The binding site on this HPt domain-containing protein, from a Bacteroidota bacterium, is a helical surface where hydrophobic side chains lie among many acidic residues and a few basic ones. A nanobody has to cover the greasy parts while finding partners or water for the charges around them. Every structure and outcome here is computed, so read each effect on binding as a prediction.

Target sequence (possibly one domain of the protein): MVVDKKKIDALIEELGENSFFELYNIFLEEVSVVVEGMRNGLMDNNIVAFQGWAHRGKTTAGTFGITNLSKQLDYYAHCKPNKINLEKAQKLVEECEKEFILAIDEINDYIRTNIQKY

Starting nanobody: QVQLQESGGGLVQAGGSLRLSCAASGSIENYNIAGWYRQAPGKQREFVAISARKLTEYAGSVKGRFTISRDNAKNTVYLQMNSLEPEDTAVYYCNVKNIFDEYWGQGTQVTVSA

Here is the predicted structure of the unmutated complex.
């Protein structure tokens, strides 16, 4: 379970359903762009680009209550470039892709099961 | 409602390949999740493969051998299965879902003989 459902509830209460669905659609496009950006940054040995995408991913994950992933991305986004181990960073990208998929599945199931609540 | 129909299952020898298709009766473009699951006799249904937009993930036992894909123009989800093993024998189910709806196919039998 990778999504803090209280943050999803808070988003829906604050935005209303229609605006939440619009933001969620943006999130769905964003997760692929972030993962591809980080992967390409590492493949190109462009650590600055990798960190920029990790920072964008931290914000994306945090917005939708993917708190543990957001903290991990925040670390990589702000640590000194010479502290980044390539093999560990590649494993982070793999874990990020996995956690975004799990989060989307969890959010879909949560909203669908609770739609009349809103 | 969308109806899903799996096809492409059957009997194959170990080491062989199969391509499963999951044809939808309507557009699947708005379903952000597509997945494949399987159930062997006497076991619970288990995860095989999932896609969310362009992202994909696989069960450890099939990673590197199976590939999920989709073709929105044909309203079809695929599972390419290579290097099949007898342990892959199961009924395979596809699904698609988003925040509004979840649909499952009826399943297709895959049998891998030694």

Numbering runs sequentially along each chain, with no antibody scheme. In the starting model, CDR1 lies against target Leu28 and Ile104, CDR2 spans target Glu29 to Ile101, and CDR3 covers the area around target Phe21 and Arg112. Every edit is in the nanobody, and each variant is compared with the parent sequence, the best design up to that point.

In CDR3, p.Asp101Ala is predicted to be helpful. Both aspartate and alanine only graze target Arg112, so no new contact explains the gain. Removing a negative charge near an acid-rich surface may be what matters. Ala101 enters the parent sequence.

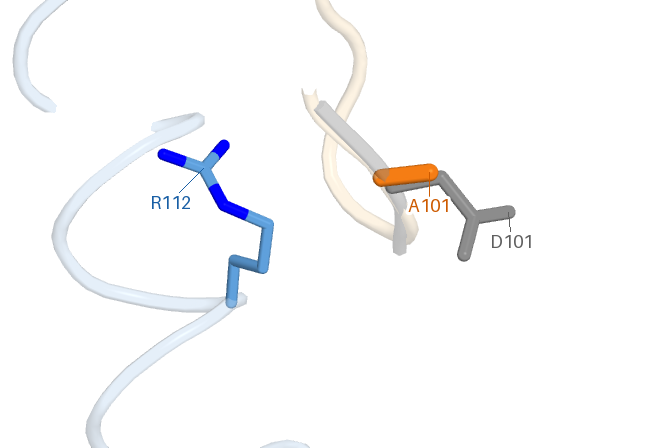
The p.Asp101Ala edit beside target Arg112, with the old side chain in gray, the new one in orange and target residues in blue. These views use one predicted model apiece and draw its polar contacts as dashes; the text counts only contacts that most of the models share.

Also in CDR3, p.Asn98Thr is predicted to be harmful. Either residue hydrogen-bonds to target Arg112 through the backbone, so the contacts leave the loss unexplained. Threonine branches close to the main chain and may suit the loop's shape less well. Asn98 stays.

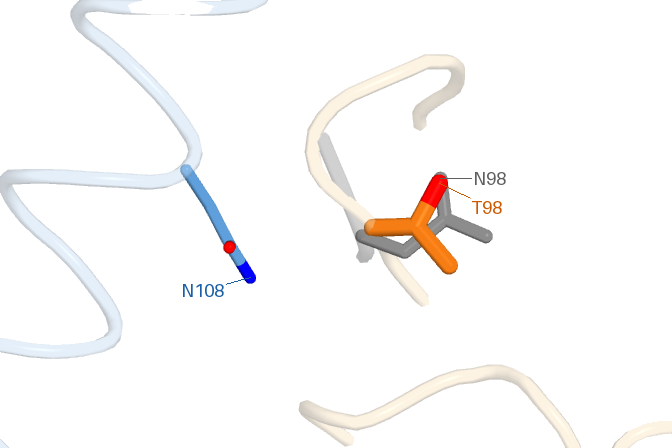
The p.Asn98Thr edit with target Asn108.

The CDR2 edit p.Glu57Ile is predicted to be very harmful. Glutamate rests against target Lys98, whereas the isoleucine variant has no reliable placement on the target. A hydrocarbon side chain plausibly makes a poorer neighbor for that positive charge.

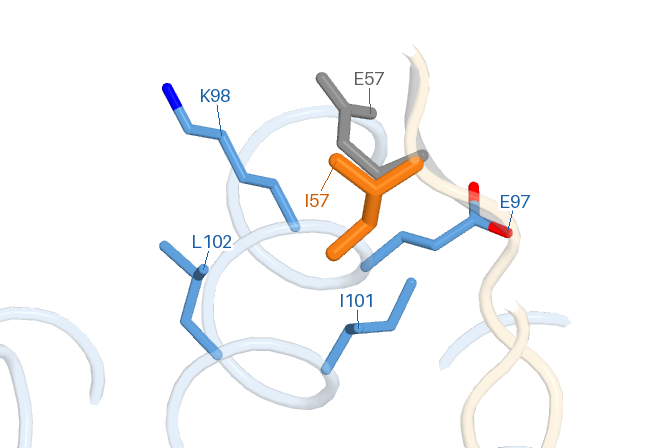
The p.Glu57Ile variant laid onto the earlier pose, with target Glu97, Lys98, Ile101 and Leu102.

At the same position, p.Glu57Arg is predicted to be strongly harmful. The binding pose again becomes uncertain. Arginine would put a like charge beside target Lys98, and the two replacements together suggest a preference for an acid here, although no salt bridge is modeled. Glu57 is kept.

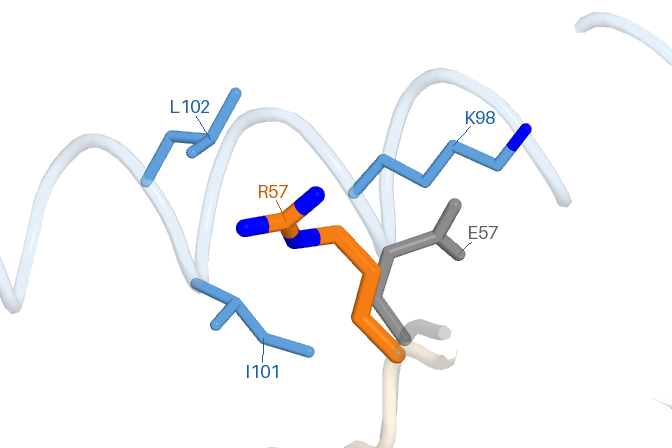
The p.Glu57Arg edit with target Lys98, Ile101 and Leu102.

With p.Glu102Pro, in CDR3, the predicted effect is very harmful. Glutamate packs against target Arg112 and forms a salt bridge with it, despite sitting near the like-charged target Asp109. Proline cannot pair with arginine and also constrains the backbone; either could explain why no dependable pose emerges. Glu102 remains.

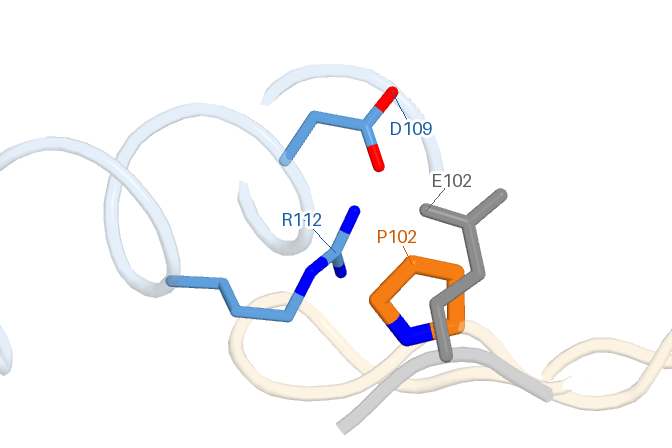
The p.Glu102Pro variant laid onto the earlier pose, with target Asp109 and Arg112.

The CDR3 edit p.Ile99Pro is predicted to be helpful. Proline keeps isoleucine's packing against target Phe21, Tyr24, Asn108 and Ile111. It adds a backbone-to-backbone hydrogen bond with target Arg112, while binder Asn98 loses its bond to that residue. The ring probably holds the loop in a shape that fits this patch. Pro99 is carried forward.

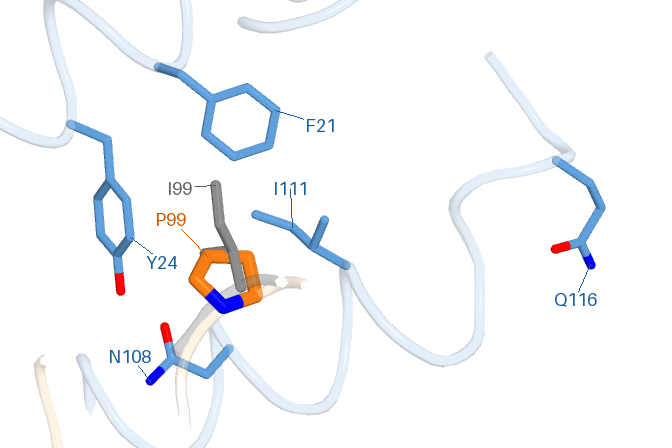
The p.Ile99Pro edit with target Phe21, Tyr24, Asn108, Ile111 and Gln116.

In CDR2, p.Leu55Phe is predicted to be very harmful. Leucine nestles among target Val31, Ser32, Val35, Glu97 and Ile101. Phenylalanine touches all of these and reaches target Phe100 too, but binder Thr56 loses its backbone hydrogen bond to target Glu97. The ring may fit only by displacing the loop.

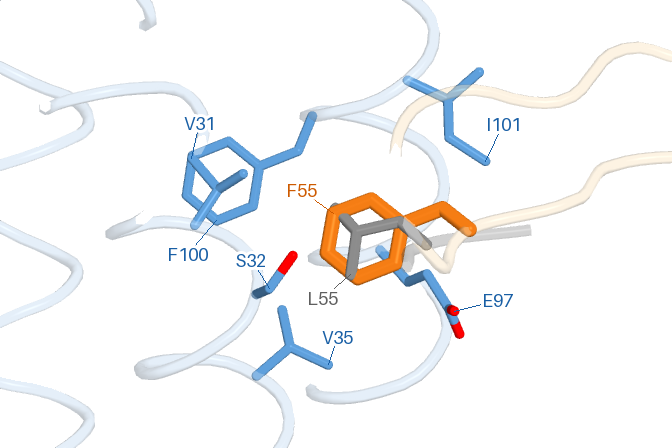
The p.Leu55Phe edit with target Val31, Ser32, Val35, Glu97, Phe100 and Ile101.

For p.Leu55Ile, the prediction is also strongly harmful. Isoleucine keeps leucine's partners and adds target Phe100, this time without costing the neighboring hydrogen bond. The contacts do not explain the drop. Since an isomer and a larger ring both fare badly, the pocket appears to select for leucine's shape, and Leu55 stays.

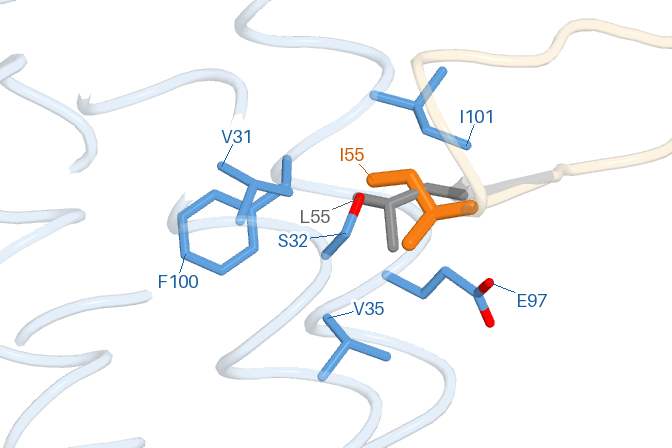
The p.Leu55Ile edit with target Val31, Ser32, Val35, Glu97, Phe100 and Ile101.

Back in CDR3, p.Glu102Tyr is predicted to be very harmful. The variant cannot be placed with confidence. Tyrosine leaves the backbone freer than proline does, but neither can make glutamate's salt bridge to target Arg112, which makes the missing charge the likely common cause. The parent sequence keeps Glu102.

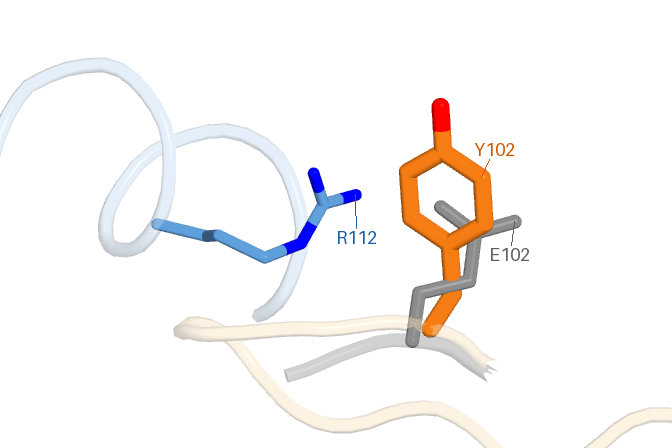
The p.Glu102Tyr variant laid onto the earlier pose, with target Arg112.

The CDR2 edit p.Ala52Met is predicted to be harmless, with no clear benefit. Alanine packs against target Ile101 and Ile104, and methionine against Ile104 alone. There seems to be room for a longer, flexible side chain but little reward for it, so Ala52 is retained.

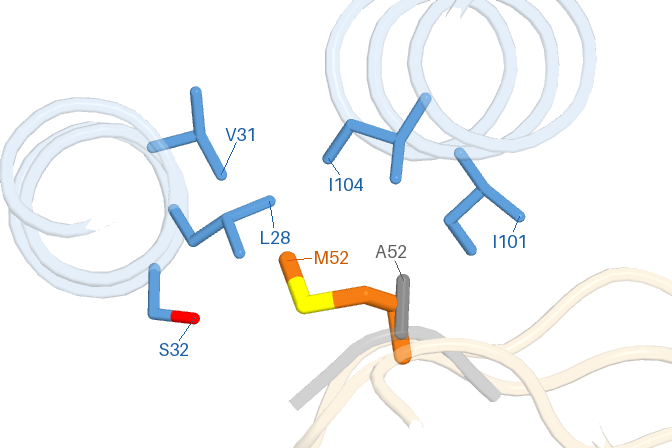
The p.Ala52Met edit with target Leu28, Val31, Ser32, Ile101 and Ile104.

Nearby in CDR2, p.Lys54Arg is predicted to be helpful. Lysine only brushes target Ser32 and Glu97. Arginine forms salt bridges with target Glu29 and Glu36, packs against Ser32 and Glu36, and makes a backbone hydrogen bond to Ser32. The charge is unchanged, so the gain probably comes from the reach and broad hydrogen-bonding head of arginine. Binder Ala52 loses its contacts with target Ile101 and Ile104, apparently an affordable price. Arg54 joins the parent sequence.

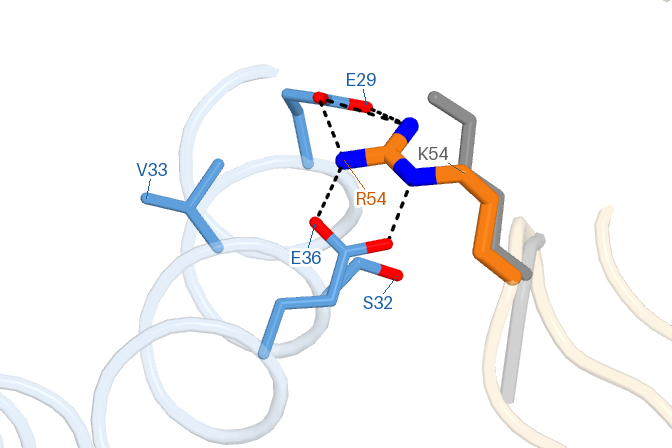
The p.Lys54Arg edit with target Glu29, Ser32, Val33 and Glu36.

In CDR1, p.Asn32Thr is predicted to be very harmful. Asparagine packs against target Leu28 and hydrogen-bonds to target Asn108. Threonine preserves only the packing, perhaps because its hydroxyl cannot reach as far as the amide.

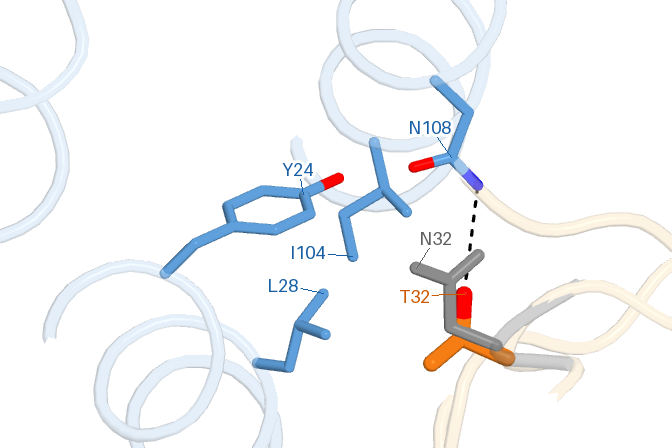
The p.Asn32Thr edit with target Tyr24, Leu28, Ile104 and Asn108.

The alternative p.Asn32Asp is predicted to be harmful, though less so. Aspartate also keeps target Leu28 and loses the bond to Asn108; it has asparagine's shape but no side-chain donor. Elsewhere, binder Arg53 gains a hydrogen bond to target Asn25, and binder Ala52 and Glu102 pack against target Ile104 and Arg112, respectively. These gains may soften the loss. Both variants point to the amide, and Asn32 stays.

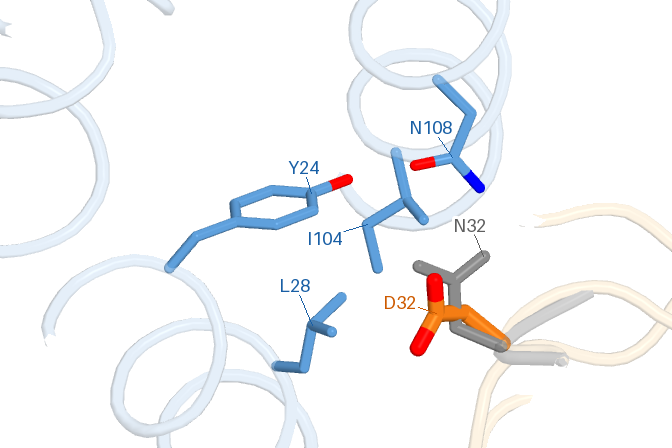
The p.Asn32Asp edit with target Tyr24, Leu28, Ile104 and Asn108.

Next along CDR1, p.Ile33Ser is predicted to be strongly harmful. Isoleucine packs against target Ile104, while the small, polar serine makes no lasting contact and the nanobody adopts a different pose. This hydrophobic pairing probably helps set the binding orientation, and Ile33 is kept.

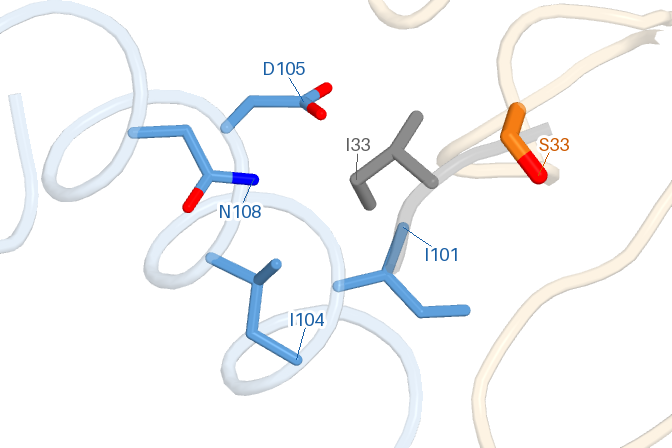
The p.Ile33Ser edit with target Ile101, Ile104, Asp105 and Asn108.

Returning to CDR2, p.Arg54His is predicted to be harmful. Histidine keeps the backbone hydrogen bond to target Ser32 but loses arginine's packing and its salt bridges to target Glu29 and Glu36. Binder Ala52 regains target Ile101 and Ile104, and binder Glu102 packs against target Arg112, without making up the difference. Histidine is probably too short and too weakly charged for this acidic pair. Arg54 remains.

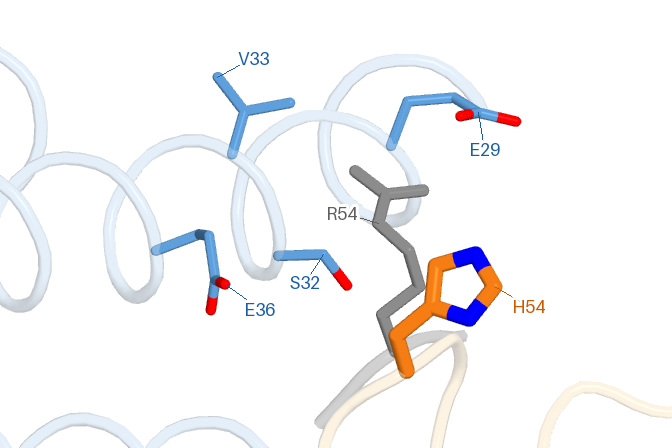
The p.Arg54His edit with target Glu29, Ser32, Val33 and Glu36.

In CDR3, p.Pro99Leu is predicted to be very harmful. Proline's fit against target Phe21, Tyr24, Asn108 and Ile111, with its backbone bond to Arg112, gives way to an uncertain pose. Isoleucine could occupy this patch, so side-chain shape and backbone restraint seem to matter beyond hydrophobicity. Pro99 stays.

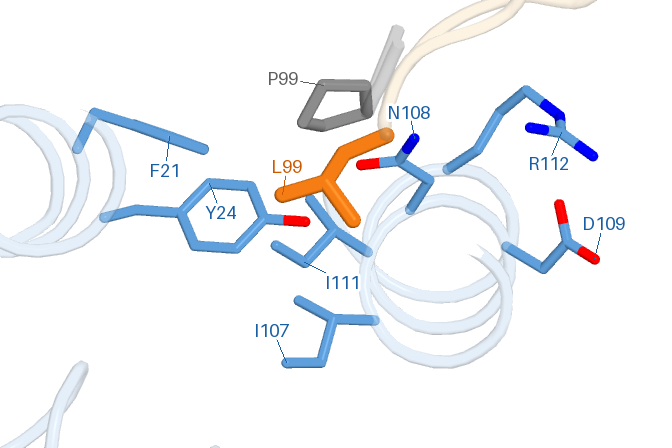
The p.Pro99Leu variant laid onto the earlier pose, with target Phe21, Tyr24, Asn108, Ile111 and Arg112 among the residues drawn.

The CDR2 edit p.Thr56Trp is predicted to be strongly harmful. Threonine makes a backbone hydrogen bond to target Glu97, and the tryptophan variant has no trustworthy pose. Tryptophan could in principle make the same bond, so its bulk or its effect on the loop is the likelier problem. Thr56 is retained.

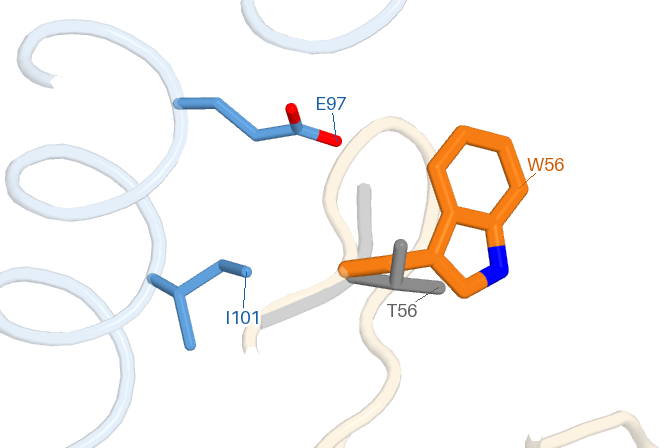
The p.Thr56Trp variant laid onto the earlier pose, with target Glu97 and Ile101.

For p.Ala101Pro, in CDR3, the predicted effect is very harmful. Alanine makes only glancing contact with target Arg112, yet with proline the model settles on no reliable complex. Lost contacts hardly explain this. Proline removes a backbone NH and restricts the main chain, which may distort the loop. Ala101 stays.

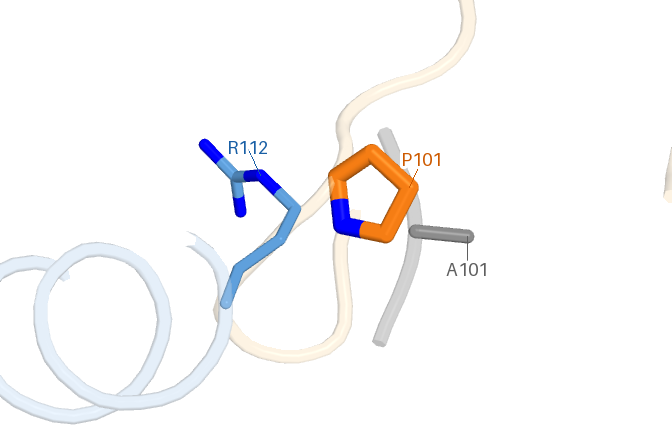
The p.Ala101Pro variant laid onto the earlier pose, with target Arg112.

In CDR1, p.Ile33Lys is predicted to be very harmful. Isoleucine's packing against target Ile104 is replaced by no well-defined pose, even though target Asp105 lies nearby as a possible partner for lysine. Together with the serine variant, this suggests that the position needs a hydrophobic side chain. Ile33 remains.

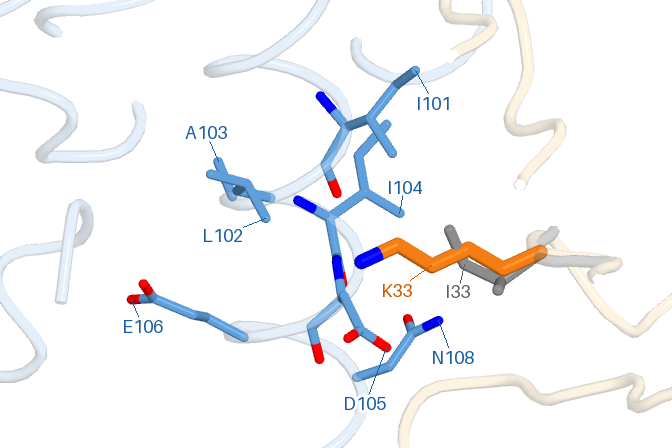
The p.Ile33Lys variant laid onto the earlier pose, with target Ile101, Ile104, Asp105 and Asn108 among the residues drawn.

The best design overall carries p.Lys54Arg + p.Ile99Pro + p.Ala101 in place of Asp101, the three edits accepted along the way. It is predicted to be a large improvement on the starting nanobody, and its interface is modeled with confidence.

Final nanobody: QVQLQESGGGLVQAGGSLRLSCAASGSIENYNIAGWYRQAPGKQREFVAISARRLTEYAGSVKGRFTISRDNAKNTVYLQMNSLEPEDTAVYYCNVKNPFAEYWGQGTQVTVSA

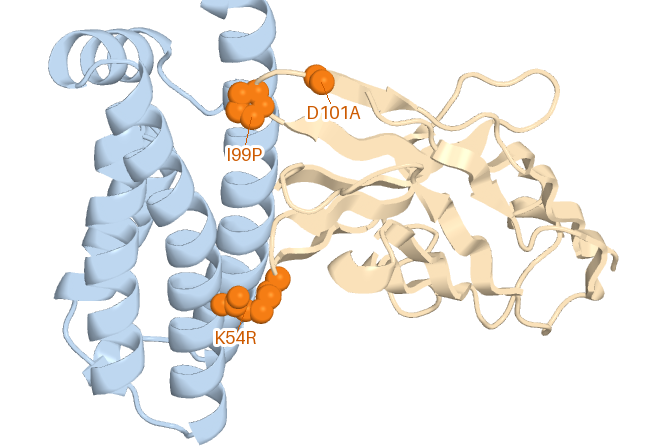
The whole final complex, with the target in pale blue, the nanobody in pale orange and the side chains that differ from the start as orange spheres.

The predictions favor closely fitted hydrophobic residues at three binder positions: Ile33 against target Ile104, Leu55 in the pocket around target Val31, Val35 and Ile101, and Pro99 against target Phe21, Tyr24 and Ile111. Around them, they favor matched polar partners: the amide of binder Asn32 for target Asn108, Arg54 for target Glu29 and Glu36, Glu57 beside target Lys98, and Glu102 for target Arg112. Binder Thr56, Asn98 and Ala101 are the preferred choices among those tried, while position 52 accepts alanine or methionine.

Other modeled contacts are untested by any edit. Binder Arg53 pairs with target Glu29, and binder Lys97 with target Asp105 and Asp109. Binder Ile50 packs against target Ile101, and binder Phe100 against target Phe21 and Ile115.

The predictions argue against polar residues at binder position 33, a reshaped side chain at 55, a bulky ring at 56, loss of the acids at 57 and 102, and proline at 101. On this surface they favor the right shape and charge at each position over simply touching more of the target.